Q: What is the target, and where is the site?

A: It is a CopG family transcriptional regulator, or possibly one domain of it. The site is a mostly helical surface that mixes charged and hydrophobic side chains.

Q: The target sequence is: MSEPTGKYSITMPRDIAEAAKARSGPSGLSAYVAAAVARQIERDNLNEIIQVAEAEHGPVSDEEIQSARDQLHRARSQQQTQGGANAA

The starting design, a 64-residue minibinder, is: SKEEKEEILKRLYNALETLYAEFQYGKELLRNGDMSEEEFKEFKEELKEEKKDIEKAIAIILKQ

Computed backbone of the complex, before any changes:
């Protein structure tokens, strides 16, 4: 028997808390805050991946970034361009 | 491991799709007058920086 959620107590600036509550809508403050924290954690994890790799191998070049972009774009363009013929 | 790399890549691809959706929403706010042109410029620059970071992470993972 386990619970998917836990109860925690925090304090935060009143302005931030009231703004978050106003934006929460019917889902409630807890859901809004959890989603925001989850996004921050994902951002922190992303930054750690980059920081570790660049410390070990040097900065990722703009050319390497562009190559990744081109691969993603080419795959999507091929699928869309061949829509009538259907690629496997 | 290969499974860990594939899971990370899947999450990174999903993050790009989320950024695209956020950009489309920002364009709607600009069109409706809910966001000024100056605010949209700053919003766009923030999204571009995050997009570049995600693409950089993808490039890193693909090299491994």
């Amino acid at each position: 028997m386990s619970e998917p959620t836990g109860k925690y107590s925090i304090t935060m600036p009143r302005d931030i808390a009231e703004a978050a509550k106003a934006r929460s809508g019917p889902s409630g403050l807890s859901a809004y805050v959890a989603a925001a924290v989850a996004r921050q954690i994902e951002r922190d994890n992303l930054n750690e991946i980059i920081q570790v790799a660049e410390a070990e191998h040097g900065p990722v070049s703009d050319e390497e970034i562009q190559s990744a972009r081109d691969q993603l774009h080419r795959a999507r363009s091929q699928q869309q361009t061949q829509g009538g013929a259907n690629a496997a | 491991s290969k499974e860990e790399k594939e899971e990370i890549l899947k999450r990174l691809y999903n993050a790009l799709e989320t950024l695209y959706a956020e950009f489309q929403y920002g364009k709607e706010l600009l069109r409706n007058g809910d966001m000024s042109e100056e605010e949209f410029k700053e919003f766009k620059e923030e999204l571009k920086e995050e997009k570049k970071d995600i693409e950089k992470a993808i490039a890193i993972i693909l090299k491994q």

How are its variants judged?

A: Structures and outcomes alike are computed, with a score for the predicted interface standing in for any laboratory measurement. Each variant is made from the best design so far and compared with it.

Q: What does I58W do in the binder's second helix?

A: It scores far above the starting design and is carried forward. The start has no reliable placement on the target, whereas Trp58 rests against the target's Ala68 and Leu72 and hydrogen-bonds to Gln71. An indole offers both a broad hydrophobic face and an NH donor, which probably helps anchor the binder here.

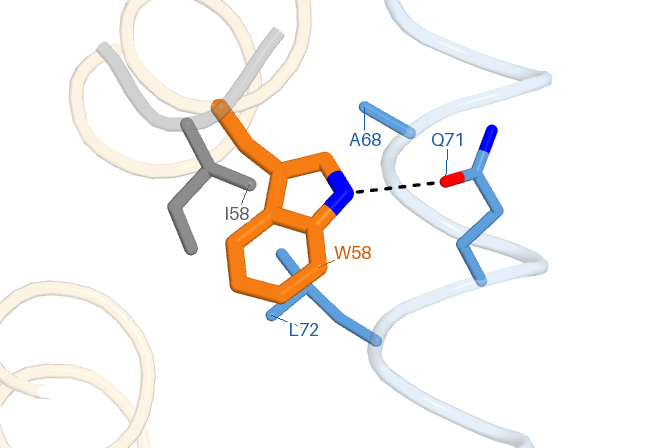
I58W is shown with target Ala68, Gln71 and Leu72, with the old side chain gray, the new one orange and target residues blue. Throughout, dashed lines are the polar contacts of just the one model drawn; some don't hold up in repeat predictions, and the text doesn't count them.

Q: What about R11S/E55V?

A: This variant scores far below the best design so far. In the first helix, Ser11 gives up Arg11's salt bridge to the target's Glu42. In the second, Val55 touches target Ile65, Ala68 and Arg69 but cannot keep Glu55's salt bridge to Arg69, and binder Lys56 leaves Ile65. The lost charge pairs may be responsible, though their shares are unknown.

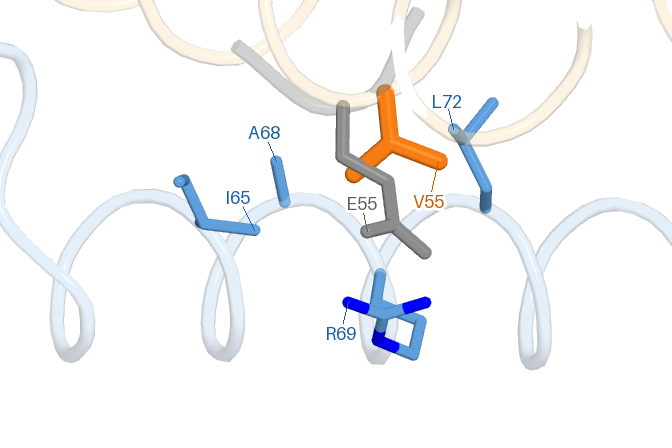
E55V is shown with target Ile65, Ala68, Arg69 and Leu72.

Q: How does E17Y/E50Y fare?

A: It is far inferior by the score. Glu17, in the first helix, lies against the target's Arg76 and forms a salt bridge, while Tyr17 finds no lasting contact. Glu50, in the second, only grazes target Arg43, while Tyr50 lies against Arg39, Arg43 and Leu46. Removing two acids from beside arginines may cost more than the added contact returns.

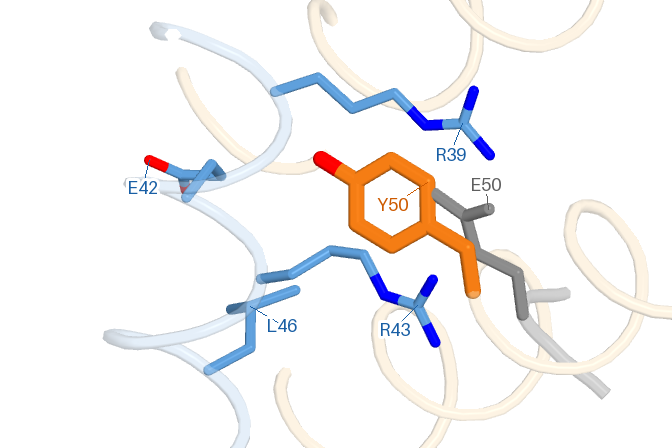
E50Y is shown with target Arg39, Glu42, Arg43 and Leu46.

Q: And E17D alone?

A: It scores below the best design so far. The shorter Asp17 keeps the salt bridge to the target's Arg76 but no longer packs against it. Binder Leu16 picks up contact with Arg76, and binder Arg11 loses its bridge to Glu42. The contacts leave the cause uncertain, but keeping the charge is not enough.

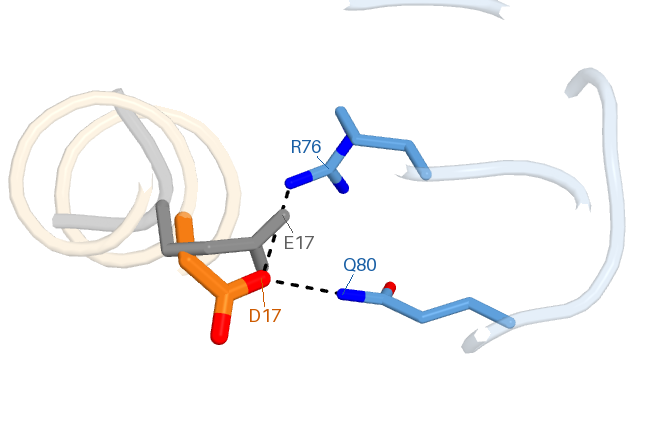
E17D is shown with target Arg76 and Gln80.

Q: What comes of A15M/E17L/D34V?

A: The variant is superior by the score, and all three mutations are kept. In the first helix, Ala15 has no steady partner, whereas the longer Met15 reaches the target's Glu42 and Leu46. Leu17 gives up Arg76 and just brushes target Gln79, while loop position 34 stays clear of the target. Binder Arg11 again loses its bridge to Glu42, so neither that bridge nor Glu17's is indispensable. Methionine's new packing is a plausible source of the gain, but it is not isolated.

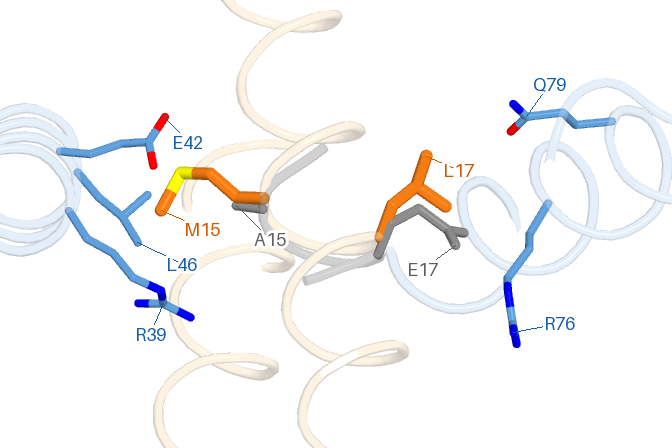
E17L and A15M are shown with target Arg39, Glu42, Leu46, Arg76 and Gln79.

Q: Where does E22M/I61Y land?

A: Far below the best design so far. Met22, in the first helix, replaces a salt bridge to the target's Arg39 with packing alone. Near the end of the second helix, Ile61 only skims target Ile49, whereas Tyr61 presses on Ile49 and Ala53. Binder Ile54 gains target Leu46 and binder Gln64 gains His57, but binder Tyr13 loses Gln79 and binder Ile60 loses Ile50. The bulky ring may shift the fit, or Arg39 may need a polar partner.

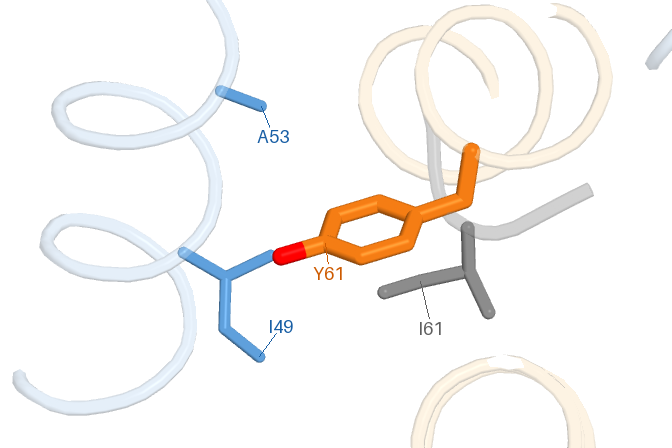
I61Y is shown with target Ile49 and Ala53.

Q: What is the result for E22Q/L29W?

A: It scores above the best design so far and takes its place. Gln22 trades the salt bridge for a hydrogen bond and packing with the target's Arg39. Later in the first helix, where Leu29 makes no stable contact, Trp29 lies against target Arg23 and Tyr32 and hydrogen-bonds to the Arg23 backbone. Binder Val34 now meets target Ala22, Thr18 meets Arg39, and Arg11 regains Glu42, although binder Glu50 loses a bridge to Arg39. Extending the interface while keeping a polar group at 22 may explain the gain.

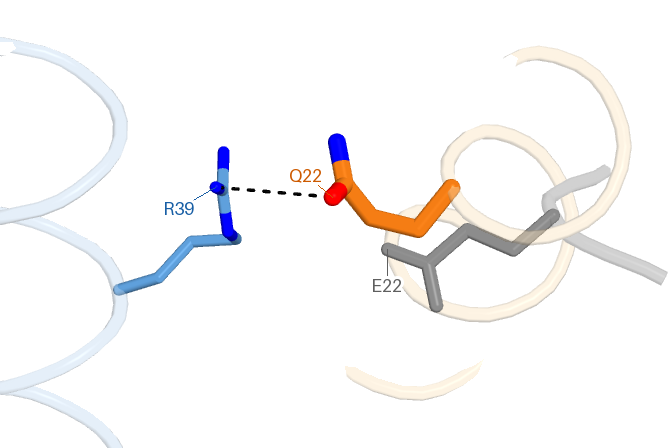
E22Q is shown with target Arg39.

Q: How about Y20F/F23D/E55K?

A: By the score, it is inferior. In the first helix, Phe20 lies on the target's Arg76 as Tyr20 does, and position 23 has no steady contact either way. Lys55 touches target Ile65 and Arg69 but replaces a salt bridge with two neighboring positive charges, a likely penalty. Binder Lys51 is relieved of a similar clash, while Thr18 loses its packing and Gln22 its hydrogen bond at target Arg39.

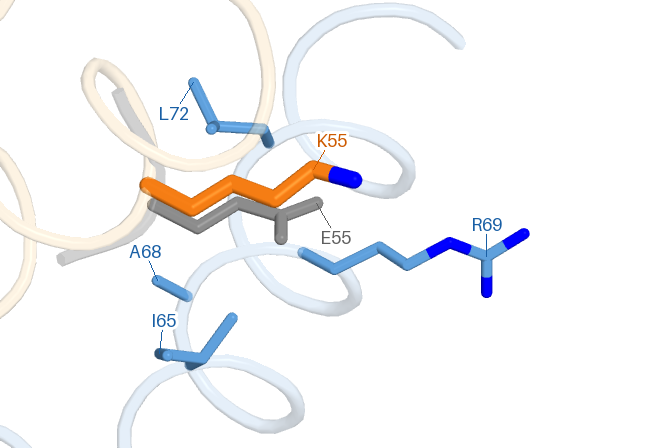
E55K is shown with target Ile65, Ala68, Arg69 and Leu72.

Q: What happens with Y13D?

A: The score falls below that of the best design so far. Tyr13, in the first helix, covers the target's Ala75, Arg76 and Gln79, while Asp13 only forms a salt bridge with Arg76. Binder Glu50 regains its bridge to Arg39, but Tyr20 leaves Arg76, Asp53 leaves Leu46, and Gln22 loses its hydrogen bond. This patch seems to prefer a broad ring to a small complementary charge.

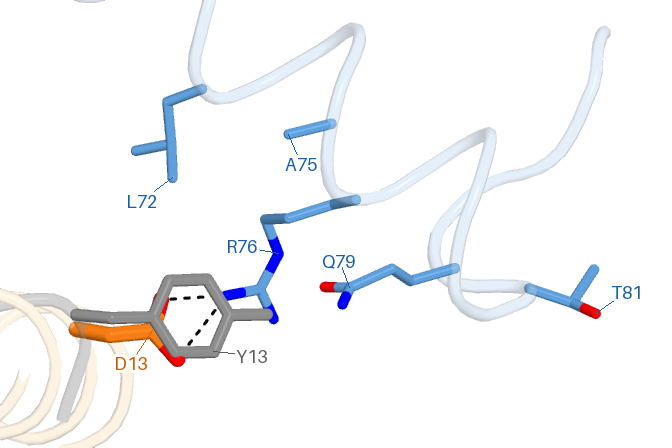
Y13D is shown with target Leu72, Ala75, Arg76, Gln79 and Thr81.

Q: And Y13F/F23L/E50D/K52L?

A: This one scores above the best design so far, so all four mutations carry forward. Phe13 covers the same three target residues as tyrosine, suggesting the hydroxyl is dispensable, and Leu23 remains out of contact. Glu50 bridges only to the target's Arg43, whereas Asp50 bridges to both Arg39 and Arg43. In the second helix, Leu52 reaches target Ile65, which Lys52 does not hold. Binder Lys56 loses a bridge to target Glu54. The double charge pairing and new hydrophobic contact could both contribute.

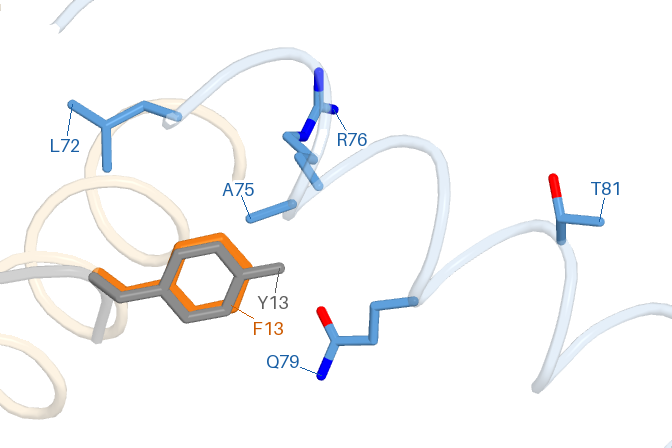
Y13F is shown with target Leu72, Ala75, Arg76, Gln79 and Thr81.

Q: What does Y20F/D50L/E55N give?

A: A variant far inferior by the score. Phe20 keeps its contact with the target's Arg76. Leu50 and Asn55 still touch target Arg43 and Arg69, respectively, but their salt bridges are gone, and binder Leu52 leaves Ile65. New contacts elsewhere, including a bridge from binder Glu39 to target Arg23, do not compensate. Leaving the arginines without these acids is the likeliest explanation.

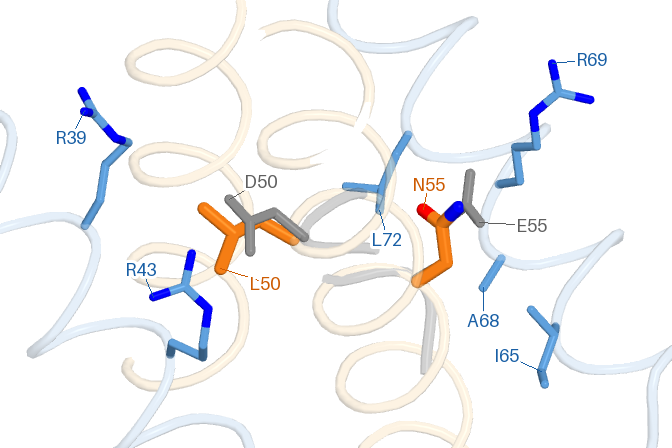
E55N and D50L are shown with target Arg39, Arg43, Ile65, Ala68, Arg69 and Leu72.

Q: How does Y20M/E55K compare?

A: It scores below the best design so far. Met20 takes over the contact with the target's Arg76. Lys55 again touches Ile65 and sets a positive charge beside target Arg69, even as binder Lys51's clash there eases. Charge reversal probably hurts, though both Lys55 variants also replace Tyr20.

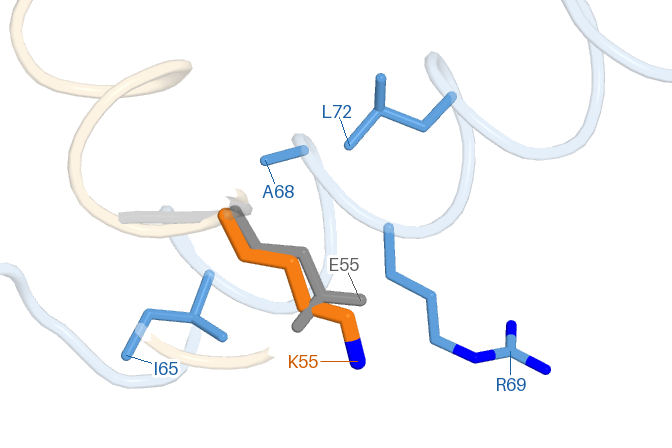
E55K is shown with target Ile65, Ala68, Arg69 and Leu72.

Q: What about R11S/E46Q/D53N/I61V?

A: It scores about level, and the best design so far stays. Positions 11 and 61 have no persistent target contact in this background, before or after. In the second helix, Gln46 exchanges a salt bridge to the target's Arg43 for packing. Asn53 keeps Asp53's contact with target Ile50, adds Leu46 and hydrogen-bonds to Asn47. The changes may be individually small or may cancel.

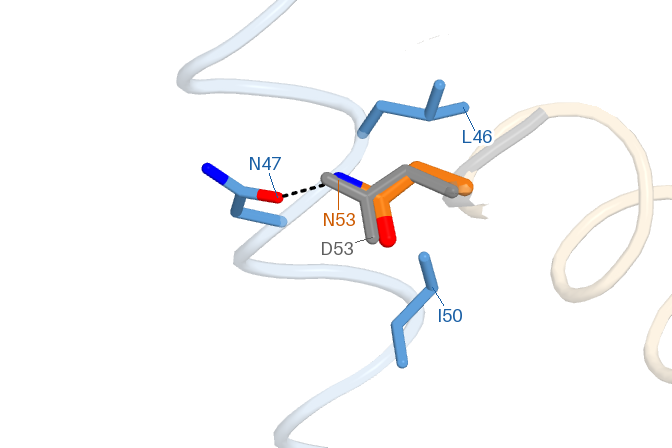
D53N is shown with target Leu46, Asn47 and Ile50.

Q: And D53N by itself?

A: The score is essentially unchanged. Asn53 again adds the target's Leu46 to its Ile50 contact, this time without the hydrogen bond. The charge at 53 appears to matter little.

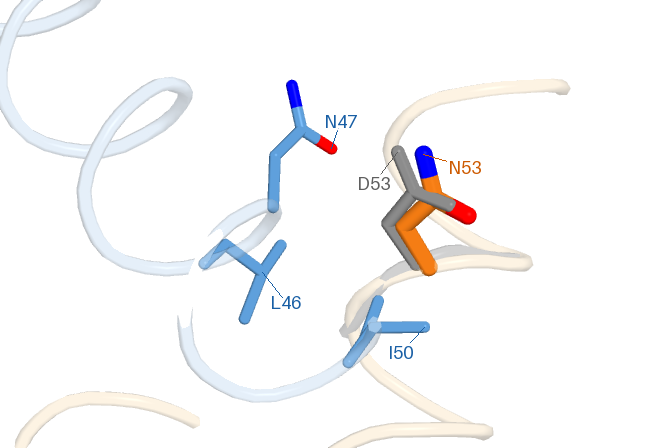
D53N is shown with target Leu46, Asn47 and Ile50.

Q: What does K63A do?

A: It is neither superior nor inferior by the score. Ala63 loses Lys63's salt bridge to the target's Glu64. At the tip of the second helix, that pair is probably exposed to water and worth little.

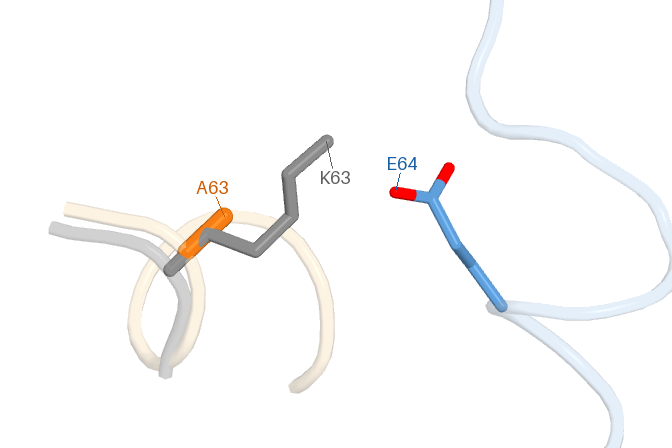
K63A is shown with target Glu64.

Q: How does L16F/D53N/L62A do?

A: It roughly ties with the best design so far. In the first helix, Phe16 extends Leu16's contact with the target's Leu72 to His73 and Arg76. Asn53 adds target Leu46, and Ala62 drops Leu62's faint touch on Gln71. The extra contact brings no evident net benefit.

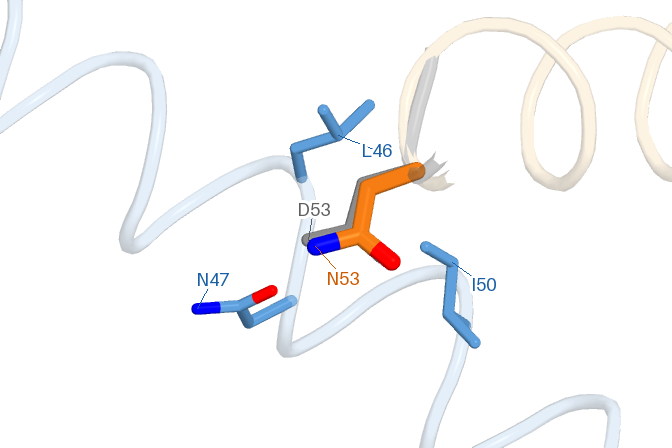
D53N is shown with target Leu46, Asn47 and Ile50.

Q: What about L16Y/L52E/W58L?

A: It proves inferior by the score. Tyr16 adds the target's Arg76 to Leu72, but Glu52 loses target Ile65. Leu58 keeps Ala68 and Leu72 while losing both packing and the hydrogen bond at Gln71. Binder Lys56 swaps Ile65 for a bridge to Glu54, and Ala57 gains target Ile50. Given the effect of I58W, losing the indole is a reasonable suspect, as is uncovering Ile65.

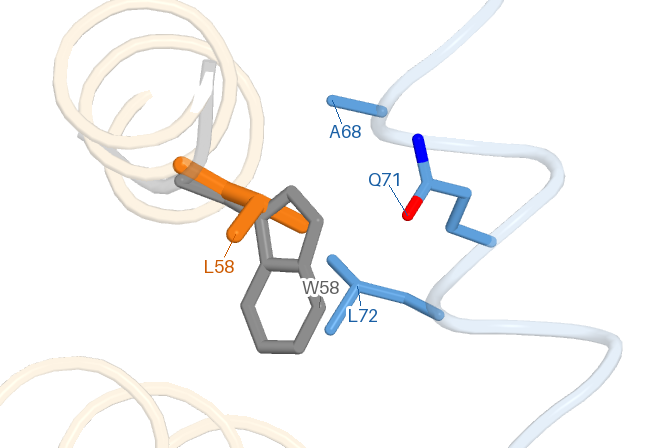
W58L is shown with target Ala68, Gln71 and Leu72.

Q: And D53N/L62A/K63A?

A: It scores on a par with the best design so far and is not kept. Asn53 stays on the target's Ile50, position 62 still just grazes Gln71, and Ala63 loses the bridge to Glu64. All three positions appear tolerant of these changes.

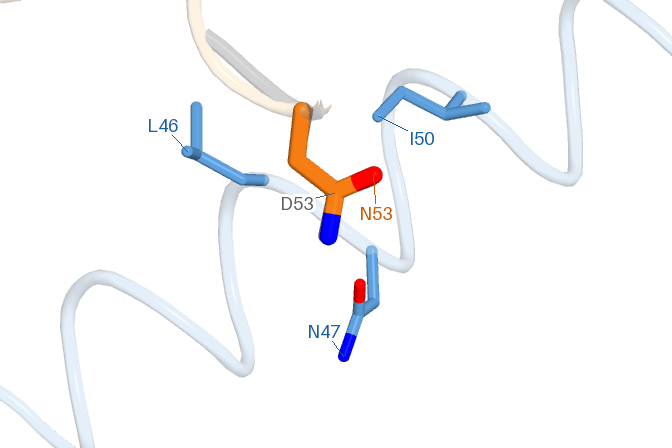
D53N is shown with target Leu46, Asn47 and Ile50.

Q: Which design is best overall?

A: The one carrying Y13F/A15M/E17L/E22Q/F23L/L29W/D34V/E50D/K52L/I58W. It scores far above the start and has a confidently predicted interface.

Its sequence is: SKEEKEEILKRLFNMLLTLYAQLQYGKEWLRNGVMSEEEFKEFKEELKEDKLDIEKAWAIILKQ

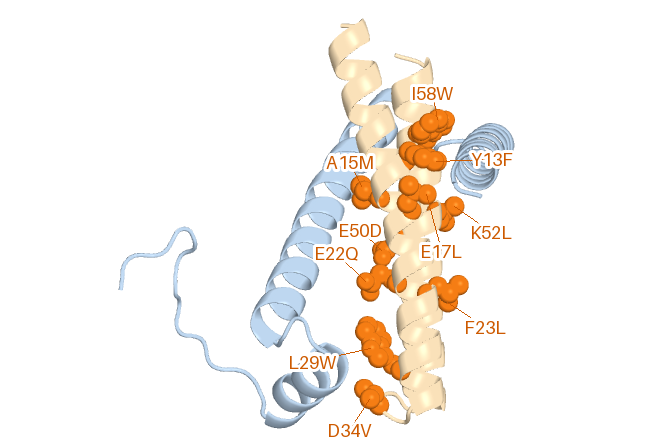
The final complex is shown with the target pale blue, the binder pale orange and side chains that differ from the start as orange spheres.

Q: What does this target want from a binder?

A: The predictions favor tryptophan at binder position 58, against the target's Ala68, Gln71 and Leu72, and an aromatic ring at 13, over Ala75, Arg76 and Gln79. Single mutations support both.

With less certainty, because the mutations come in groups, they favor acids at binder 50 and 55, facing target Arg39, Arg43 and Arg69, and a polar residue at 22 beside Arg39. They also favor hydrophobic packing from binder Met15 on target Leu46, Leu52 on Ile65, and Trp29 on Arg23 and Tyr32. Binder positions 53, 62 and 63 look flexible in what they accept.

The predictions argue against aspartate at binder 13 or 17, a smaller side chain at 58, lysine or an uncharged residue at 55, and hydrophobic replacements at 50, and possibly against a bulky ring at 61. Extra contacts do not reliably improve predicted binding, especially when they displace a well-placed ring or acid.